Client: Which surface of the target does this binder cover? The target is Rpo11, an RNA polymerase subunit from Archaea, and the binder is a nanobody. Residues are numbered sequentially along each chain.
Target sequence: MPVKLLKNEGSELRLRLIGEDHTTLQLFRSRLNANPKVEYANYFTGHPDLDEPELFVRVKKGAKADKIVQDLCADIAKEFAGLAN
Starting binder sequence: QVQLVESGGGLVQPGGSLRLSCAASGFTISRAMMSWVRQAPGEGFEWVSSIFPFGFTADGDSAKGRFTTSRDDAKNTLYLQMSNLQPEDTGVYYCATFTVRGNRPVVGSWGQGTQVTVSS

Structure prediction before any mutation:
């Protein structure tokens, strides 16, 4: 399984990727931190021997981190759709 | 190096179903942002759906409620399960990768497409 859900507790979301994808993680970090409902987003590699990159997102009270990530995915897809047209 | 090969298209009656496949080589599909895109005769491209490494998917308006995008990481293959097909769904269906430049998605690679024809 390339993605493991580590934590989904309303205002926080942690996902672990199997395998490295810095391009995707960098895009998500940049876009999430620009979102006014996001307090903090980052990724890290974890333990260098065995761990995979992890995306962490914490959002403001009253927002849901998984929905914010889902909405970001929809926005990215629409940007791609504009390029395809 | 990167190749995307679509298959599974064909002729179906309205209300029918098809599953399209996109076999990928030269990269690992589980790490990619990928999309299904279609083109009707004489028209521009229309985004159908996208899939992301985190298990998230996004559907265009035409796909919501009828099409499901998934992947099989072991086979390095992306799928589009289409149901309740209508004549307006007729067209060539492509899979594509996208990557990132300057915090923006850009088109990576396209497949050659597979024809779907829905005719009464």
């Amino acid at each position: 399984m390339p993605v493991k859900l580590l934590k989904n507790e309303g205002s926080e979301l942690r996902l672990r990727l199997i395998g490295e994808d810095h391009t995707t993680l960098q895009l998500f970090r940049s876009r999430l931190n620009a979102n006014p409902k996001v307090e903090y987003a980052n990724y890290f590699t974890g333990h260098p021997d065995l761990d995979e990159p992890e995306l962490f997102v914490r959002v403001k009270k009253g927002a849901k981190a998984d929905k914010i990530v889902q909405d970001l995915c929809a926005d990215i897809a629409k940007e791609f759709a504009g390029l395809a047209n | 190096q990167v190749q995307l090969v679509e298959s599974g298209g064909g002729l179906v009656q309205p209300g029918g179903s098809l599953r399209l496949s996109c076999a990928a080589s030269g990269f690992t599909i589980s790490r990619a942002m990928m999309s299904w895109v279609r083109q009707a005769p004489g028209e521009g491209f229309e985004w159908v759906s996208s899939i992301f490494p985190f298990g998230f998917t996004a559907d265009g308006d035409s796909a919501k409620g009828r099409f499901t995008t998934s992947r099989d990481d072991a086979k390095n293959t992306l799928y589009l399960q289409m149901s309740n097909l209508q004549p307006e769904d007729t067209g060539v269906y492509y899979c594509a990768t996208f990557t990132v430049r300057g915090n923006r998605p850009v088109v990576g690679s396209w497949g050659q497409g597979t024809q779907v024809t829905v005719s009464s």

Consultant: Mostly a greasy one. The target offers a helix with C73, I76, A77, F80 and A84, and beside it a hydrophobic patch formed by L15, L17, F28 and L55. Polar and charged residues edge this area, among them G19, E20, D66 and E79. The binder's CDR2 lies across the middle, with F52 near C73 and I76 and F54 in the patch. CDR1 reaches G19 and E20, and CDR3 runs along T23, L27, I76 and F80. Structures and binding effects alike are computed, the latter from how a structure prediction model scores the interface; nothing here is measured.

Client: I'm thinking about two edits for the binder: F to Y at position 56 in CDR2, and P to V at position 105 in CDR3. Worth it?

Consultant: Probably, yes. A gain in binding is predicted, and both edits carry forward. F56 lies against the target's V69, Q70 and C73; Y56 keeps all three and adds a hydrogen bond to D66. A likely reason is that tyrosine stays aromatic while its hydroxyl gives the acid a polar partner. V105 keeps E79 but loses I76, and binder N103 drops its hydrogen bonds to R31, so the gain can't be assigned to one edit.

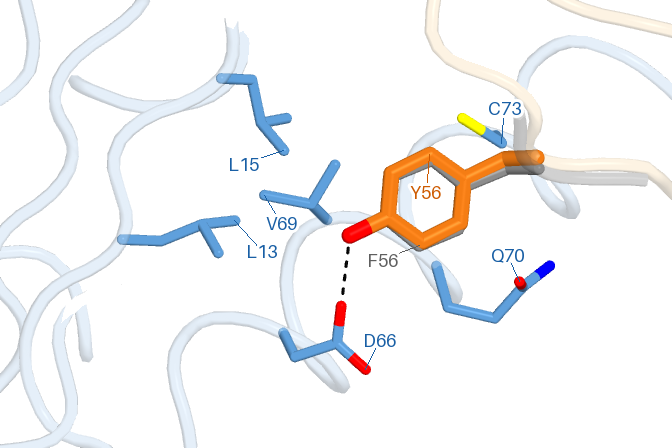
F to Y at position 56, with the old side chain gray, the new one orange and target residues blue, including D66, V69, Q70 and C73. Only one of the repeated predictions is pictured each time, with dashes for its possible hydrogen bonds; a bond that most other predictions lack is treated as absent in the text.

Client: What happens to binding if we go with R to S at position 31 in CDR1 and F to N at position 54 in CDR2?

Consultant: Binding is predicted to get much weaker, so the parent stays as it is. There, R31 touches the target's G19, E20 and D21, with a backbone hydrogen bond to T24, while F54 fills the patch at L15, L17 and F28. For the mutant the model settles on no trustworthy arrangement, so there are no new contacts to read. Small, polar asparagine probably suits that greasy patch poorly, but the two edits aren't separated.

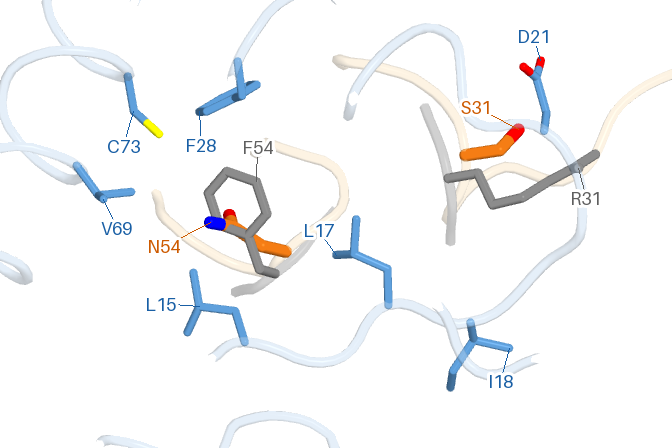
R to S at position 31 and F to N at position 54, laid onto the earlier design's pose, near target residues L15, L17, D21 and F28.

Client: Does the mutant with N to L at position 103 and V to A at position 106, both in CDR3, show enhanced affinity over the parent?

Consultant: Yes, enhanced affinity is predicted, and both edits join the parent. N103 only grazes the target's S30 and R31, whereas L103 rests firmly against Q26 and S30. Position 106 stays at the margin, near L83, with either residue. Leucine's larger nonpolar surface may help, though the edits are tested together.

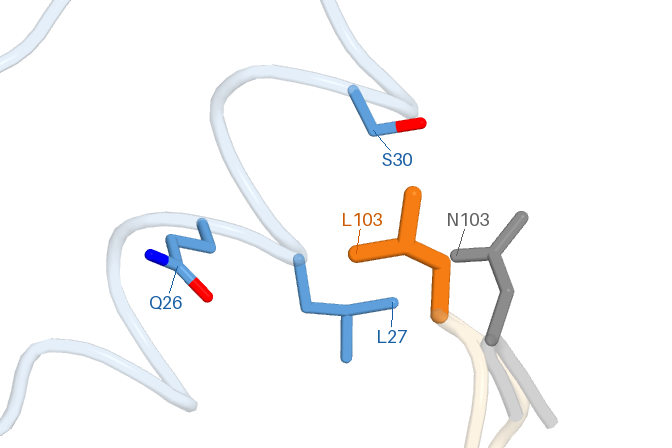
N to L at position 103, beside target residues Q26, L27 and S30.

Client: Does F to A at position 54, on its own, make this a better binder?

Consultant: No, a worse one is predicted, and the parent keeps F54. That phenylalanine reaches V3, L15, L17, L25, F28 and L55 on the target. A54 keeps only L17, and adds E20 with a backbone hydrogen bond. Binder F45 and W47 pick up contacts at N85 and K78, but M33 loses T24 and L27. The likely cost is a hydrophobic patch left poorly filled by so small a side chain.

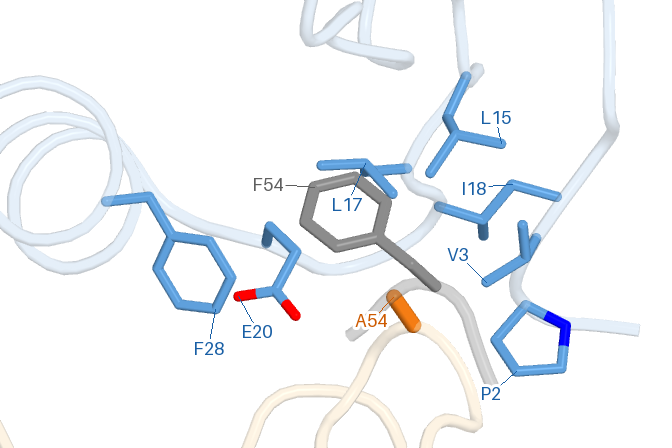
F to A at position 54, near target residues V3, L15, L17, E20 and F28.

Client: Say what F to I at position 98 in CDR3 does to the interaction with the target.

Consultant: It tightens the interaction, by prediction, and I98 carries forward. F98 touches I76, A77 and F80 on the target helix; I98 keeps only F80. Its neighbours make up ground: V105 gains I76 and F80, and M33 gains I76 while giving up L27. The smaller side chain may leave them room to settle closer. As the only edit, it can take the credit.

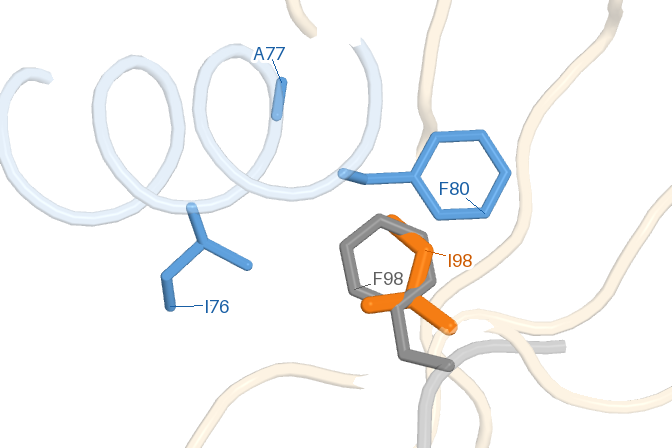
F to I at position 98, beside target residues I76, A77 and F80.

Client: If S to F at position 50 in CDR2, plus T to Y at position 97 and V to F at position 107 in CDR3, were the only differences from the parent, would binding remain the same?

Consultant: No, it would decrease sharply, by prediction, so none is kept. S50 and T97 sit at the edge of contact, near the target's A77 and F80. F50 now presses on both, Y97 touches nothing steadily, and F107 keeps V107's contacts with F80, L83 and A84. Elsewhere, M33 loses I76 and F52 loses A77. These contacts don't account for so large a drop, nor show which edit is to blame.

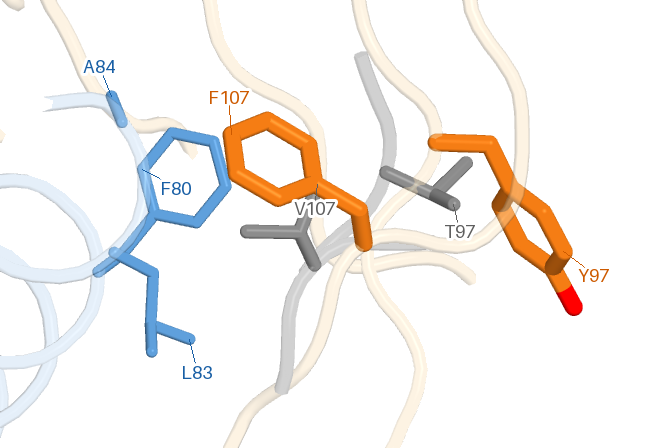
V to F at position 107 and T to Y at position 97, near target residues F80, L83 and A84.

Client: I'm thinking about R to I at position 31, Y to F at position 56 and V to N at position 105. Worth it?

Consultant: Probably not; binding is predicted to fall a long way, and the parent is unchanged. I31 keeps the target's G19 but loses E20. F56 keeps V69, Q70 and C73 but gives up the hydrogen bond to D66. N105 gains one to E79, keeps I76 and loses F80. Two edits remove polar or charged groups near target acids, which may be part of the cost, but the shares are unknown.

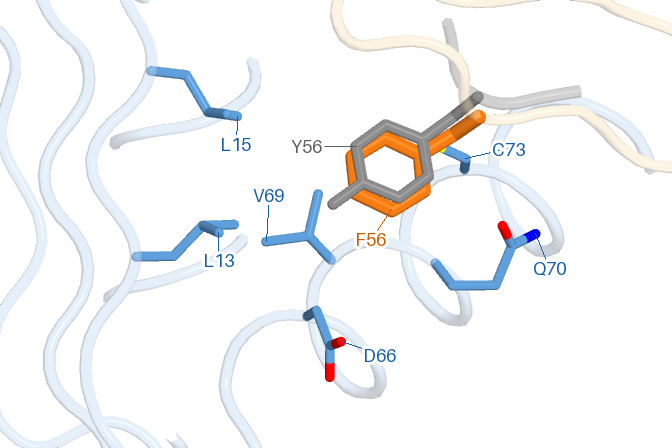
Y to F at position 56, near target residues D66, V69, Q70 and C73.

Client: What happens to binding if we go with P to F at position 53 and F to A at position 54, neighbours in CDR2, and T to P at position 99 in CDR3?

Consultant: It improves, by prediction, and all three edits carry forward. P53 only brushes the target's L17; F53 reaches L15, L17, E20, F28, L55 and V69. A54 merely skims V3, L15 and L17, and position 99 has no steady contact before or after. The phenylalanine at 53 seems to take over the greasy patch that F54 filled, which would explain why alanine at 54 is tolerable here.

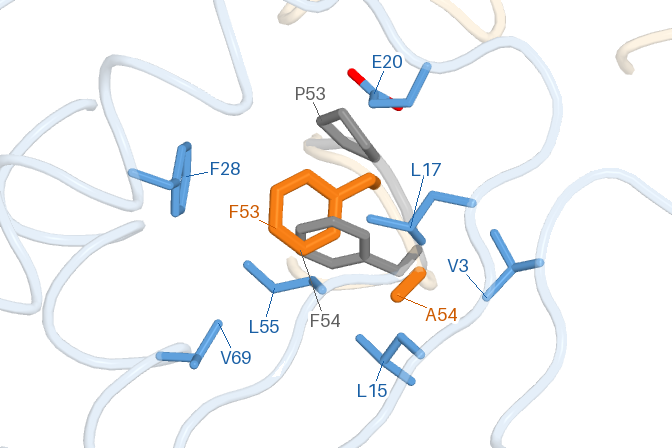
P to F at position 53 and F to A at position 54, near target residues L15, L17, F28, L55 and V69.

Client: Does the mutant with R to H at position 31 and A to L at position 58 in CDR2 show enhanced affinity over the parent?

Consultant: No, strongly diminished affinity is predicted; R31 and A58 stay. In the parent, R31 has a side-chain hydrogen bond to the backbone of the target's G19 and a salt bridge with D51. H31 keeps the first and loses the second, plausibly because histidine is mostly uncharged at neutral pH. L58 adds C73 to A74, yet F53 loses L15 and V69, and Y56 its bond to D66. The edits' shares can't be separated.

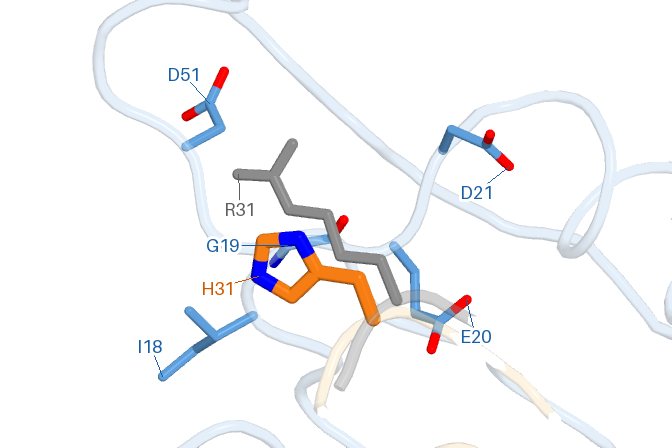
R to H at position 31, near target residues G19, E20, D21 and D51.

Client: Does A to E at position 54 with L to A at position 103 make this a better binder?

Consultant: No, a much worse one is predicted, and neither is kept. E54 forms a backbone hydrogen bond with the target's M1 and touches P2 and V3. F53, however, loses L15 and L55. A103 barely meets L27 and R31, where L103 holds Q26 and S30 and has a backbone hydrogen bond to R31. A charge beside the greasy patch and a shortened side chain at 103 both look unhelpful, but they're tested together.

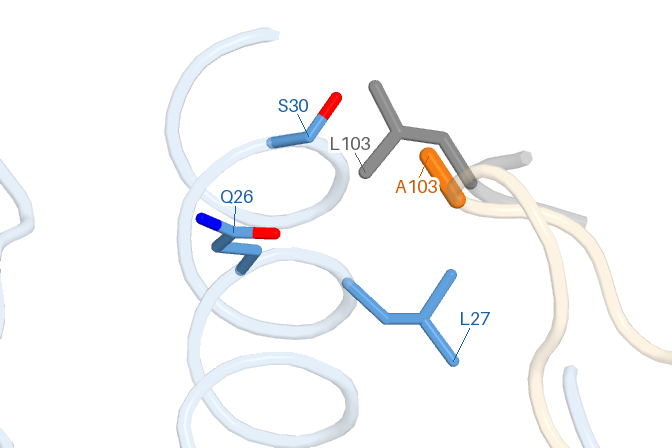
L to A at position 103, near target residues Q26, L27 and S30.

Client: Say what A to L at position 54 with Y to F at position 56 does to the interaction.

Consultant: It loosens the interaction, by prediction, so the parent keeps A54 and Y56. L54 gains firm contact with the target's V3 and L15, but F53 loses V69. F56 keeps V69, Q70 and C73 and loses D66 entirely. The missing hydroxyl is a plausible part of the cost, though the leucine may contribute too.

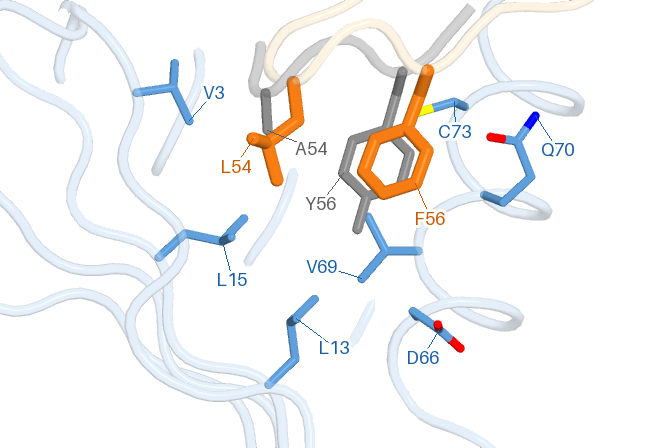
Y to F at position 56 and A to L at position 54, near target residues V3, L15, D66 and V69.

Client: If A to H at position 54 and Y to A at position 56 were the only differences from the parent, would binding remain the same?

Consultant: No, it would decrease greatly, by prediction, and the parent stands. Y56 bonds to the target's D66 and covers V69, Q70 and C73, while A54 sits lightly by V3, L15 and L17. The mutant yields no arrangement the model trusts, so its contacts can't be read. Alanine lacks both the ring and the hydroxyl of tyrosine, a likely loss, but histidine's part is unresolved.

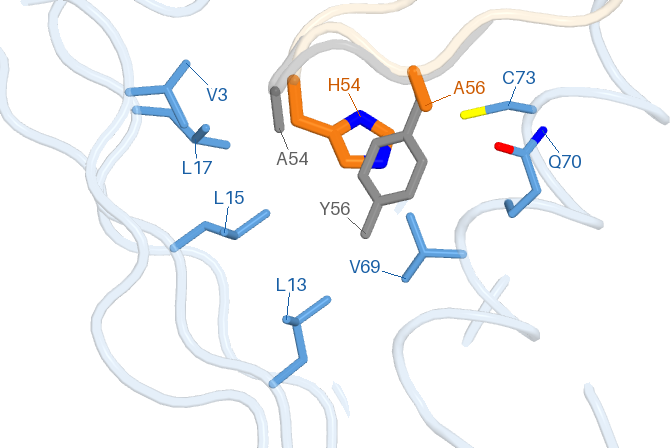
Y to A at position 56 and A to H at position 54, laid onto the earlier design's pose, near target residues L15, L17, V69 and C73.

Client: I'm thinking about R to T at position 31 and V to T at position 100 in CDR3. Worth it?

Consultant: Probably not; binding is predicted to fall far, and neither edit is kept. T31 touches the target's E20 but loses the bond to G19 and the salt bridge with D51. T100 keeps T23 and swaps L27 for T24. L103 also loses Q26 and its bond to R31. Threonine has no charge to offer D51, a probable factor, though the second edit blurs the picture.

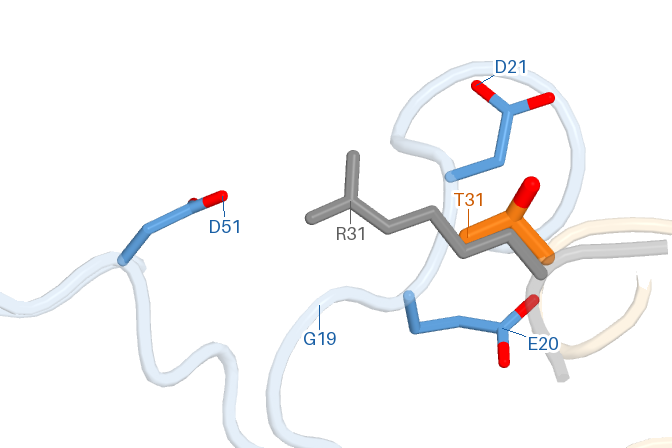
R to T at position 31, near target residues G19, E20, D21 and D51.

Client: What happens to binding if we go with L to N at position 103 and V to P at position 105?

Consultant: Nothing really; it's predicted to be roughly unchanged, and the parent is retained. N103 trades the target's Q26 and the backbone bond to R31 for L27 and a hydrogen bond to S30. P105 keeps V105's contacts with I76 and E79. New contacts may offset the lost ones at 103, while proline covers the same spot as valine.

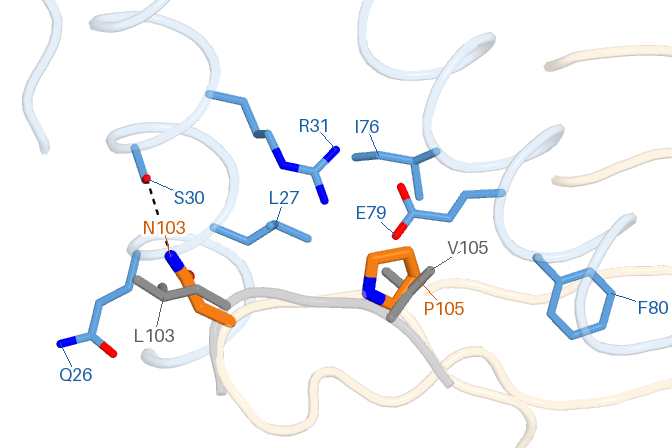
V to P at position 105 and L to N at position 103, near target residues Q26, S30, I76 and E79.

Client: Does the mutant with F to W at positions 52 and 53, plus L to V at position 103, show enhanced affinity over the parent?

Consultant: No, severely diminished affinity is predicted, so all three parent residues stay. F52 sits on the target's C73, I76 and A77, F53 fills the patch around L15, F28 and L55, and L103 covers Q26 and S30. No reliable arrangement emerges for the mutant. Tryptophan's extra bulk may not fit where phenylalanine does, but which edit does the harm is unknown.

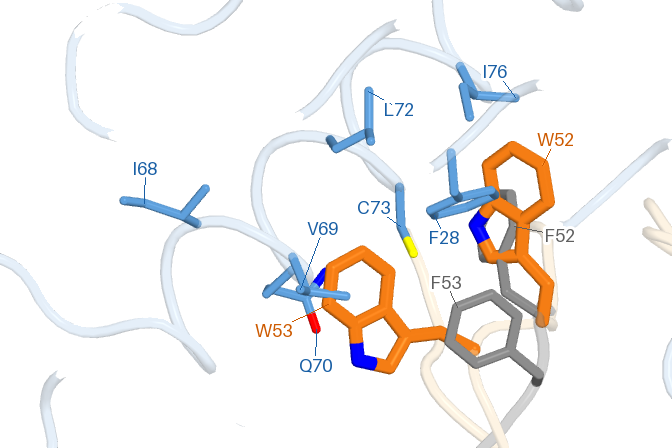
F to W at positions 53 and 52, laid onto the earlier design's pose, near target residues F28, V69, C73 and I76.

Client: Does V to G at position 105, alone, make this a better binder?

Consultant: No, a far worse one is predicted, and V105 stays. It covers the target's I76 and E79; G105 has no steady contact. F53 also loses L15, Y56 its packing on D66, and L103 its hold on Q26. Glycine has no side chain to cover the helix and may make the loop more flexible, and here no other edit shares the blame.

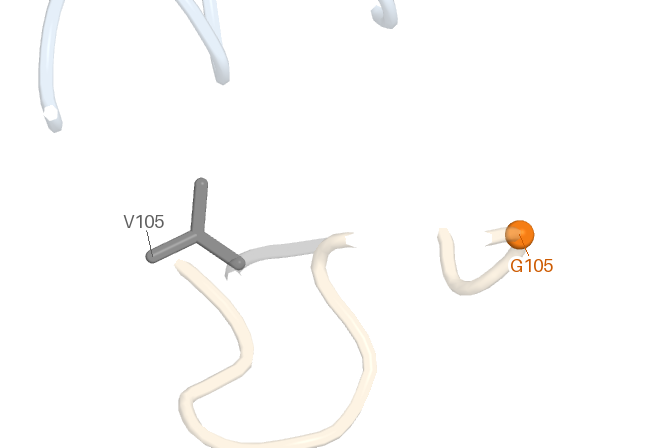
V to G at position 105, with the old binder laid onto the new pose and no target residue close enough to be drawn.

Client: Which design stands as the best overall, and how does it compare with the start?

Consultant: The parent that carries Y56, V105, L103, A106, I98, F53, A54 and P99. Its predicted binding is far better than the starting design's, and the model is confident of the interface. Whether it really binds is unknown.
Best binder sequence: QVQLVESGGGLVQPGGSLRLSCAASGFTISRAMMSWVRQAPGEGFEWVSSIFFAGYTADGDSAKGRFTTSRDDAKNTLYLQMSNLQPEDTGVYYCATIPVRGLRVAVGSWGQGTQVTVSS

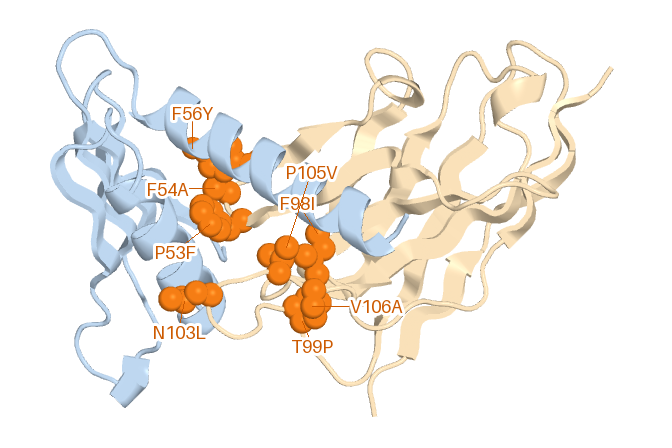
The whole final complex, with the target pale blue, the binder pale orange and the side chains that differ from the start shown as orange spheres.

Client: So what does this target want from a binder?

Consultant: The predictions favor one phenylalanine in the patch of L15, L17, F28 and L55, from position 53 with a small alanine at 54. Emptying the patch costs binding, and E, L or H at 54 comes only in losing sets. At 56, tyrosine suits both D66 and the helix; F and A there appear in losing combinations. At 31, keep arginine for G19 and D51: S, I, H and T all fall in much weaker mutants, though never alone.

Along the target's helix, F52 is worth keeping, isoleucine at 98 beats phenylalanine, and 105 needs a side chain with some body, valine or perhaps proline, but not glycine. Leucine at 103 is a good default, with asparagine possibly tolerated. Be wary of adding bulk at 50, 58, 97 or 107, where the evidence comes only from combined edits. More contacts alone don't guarantee a better prediction.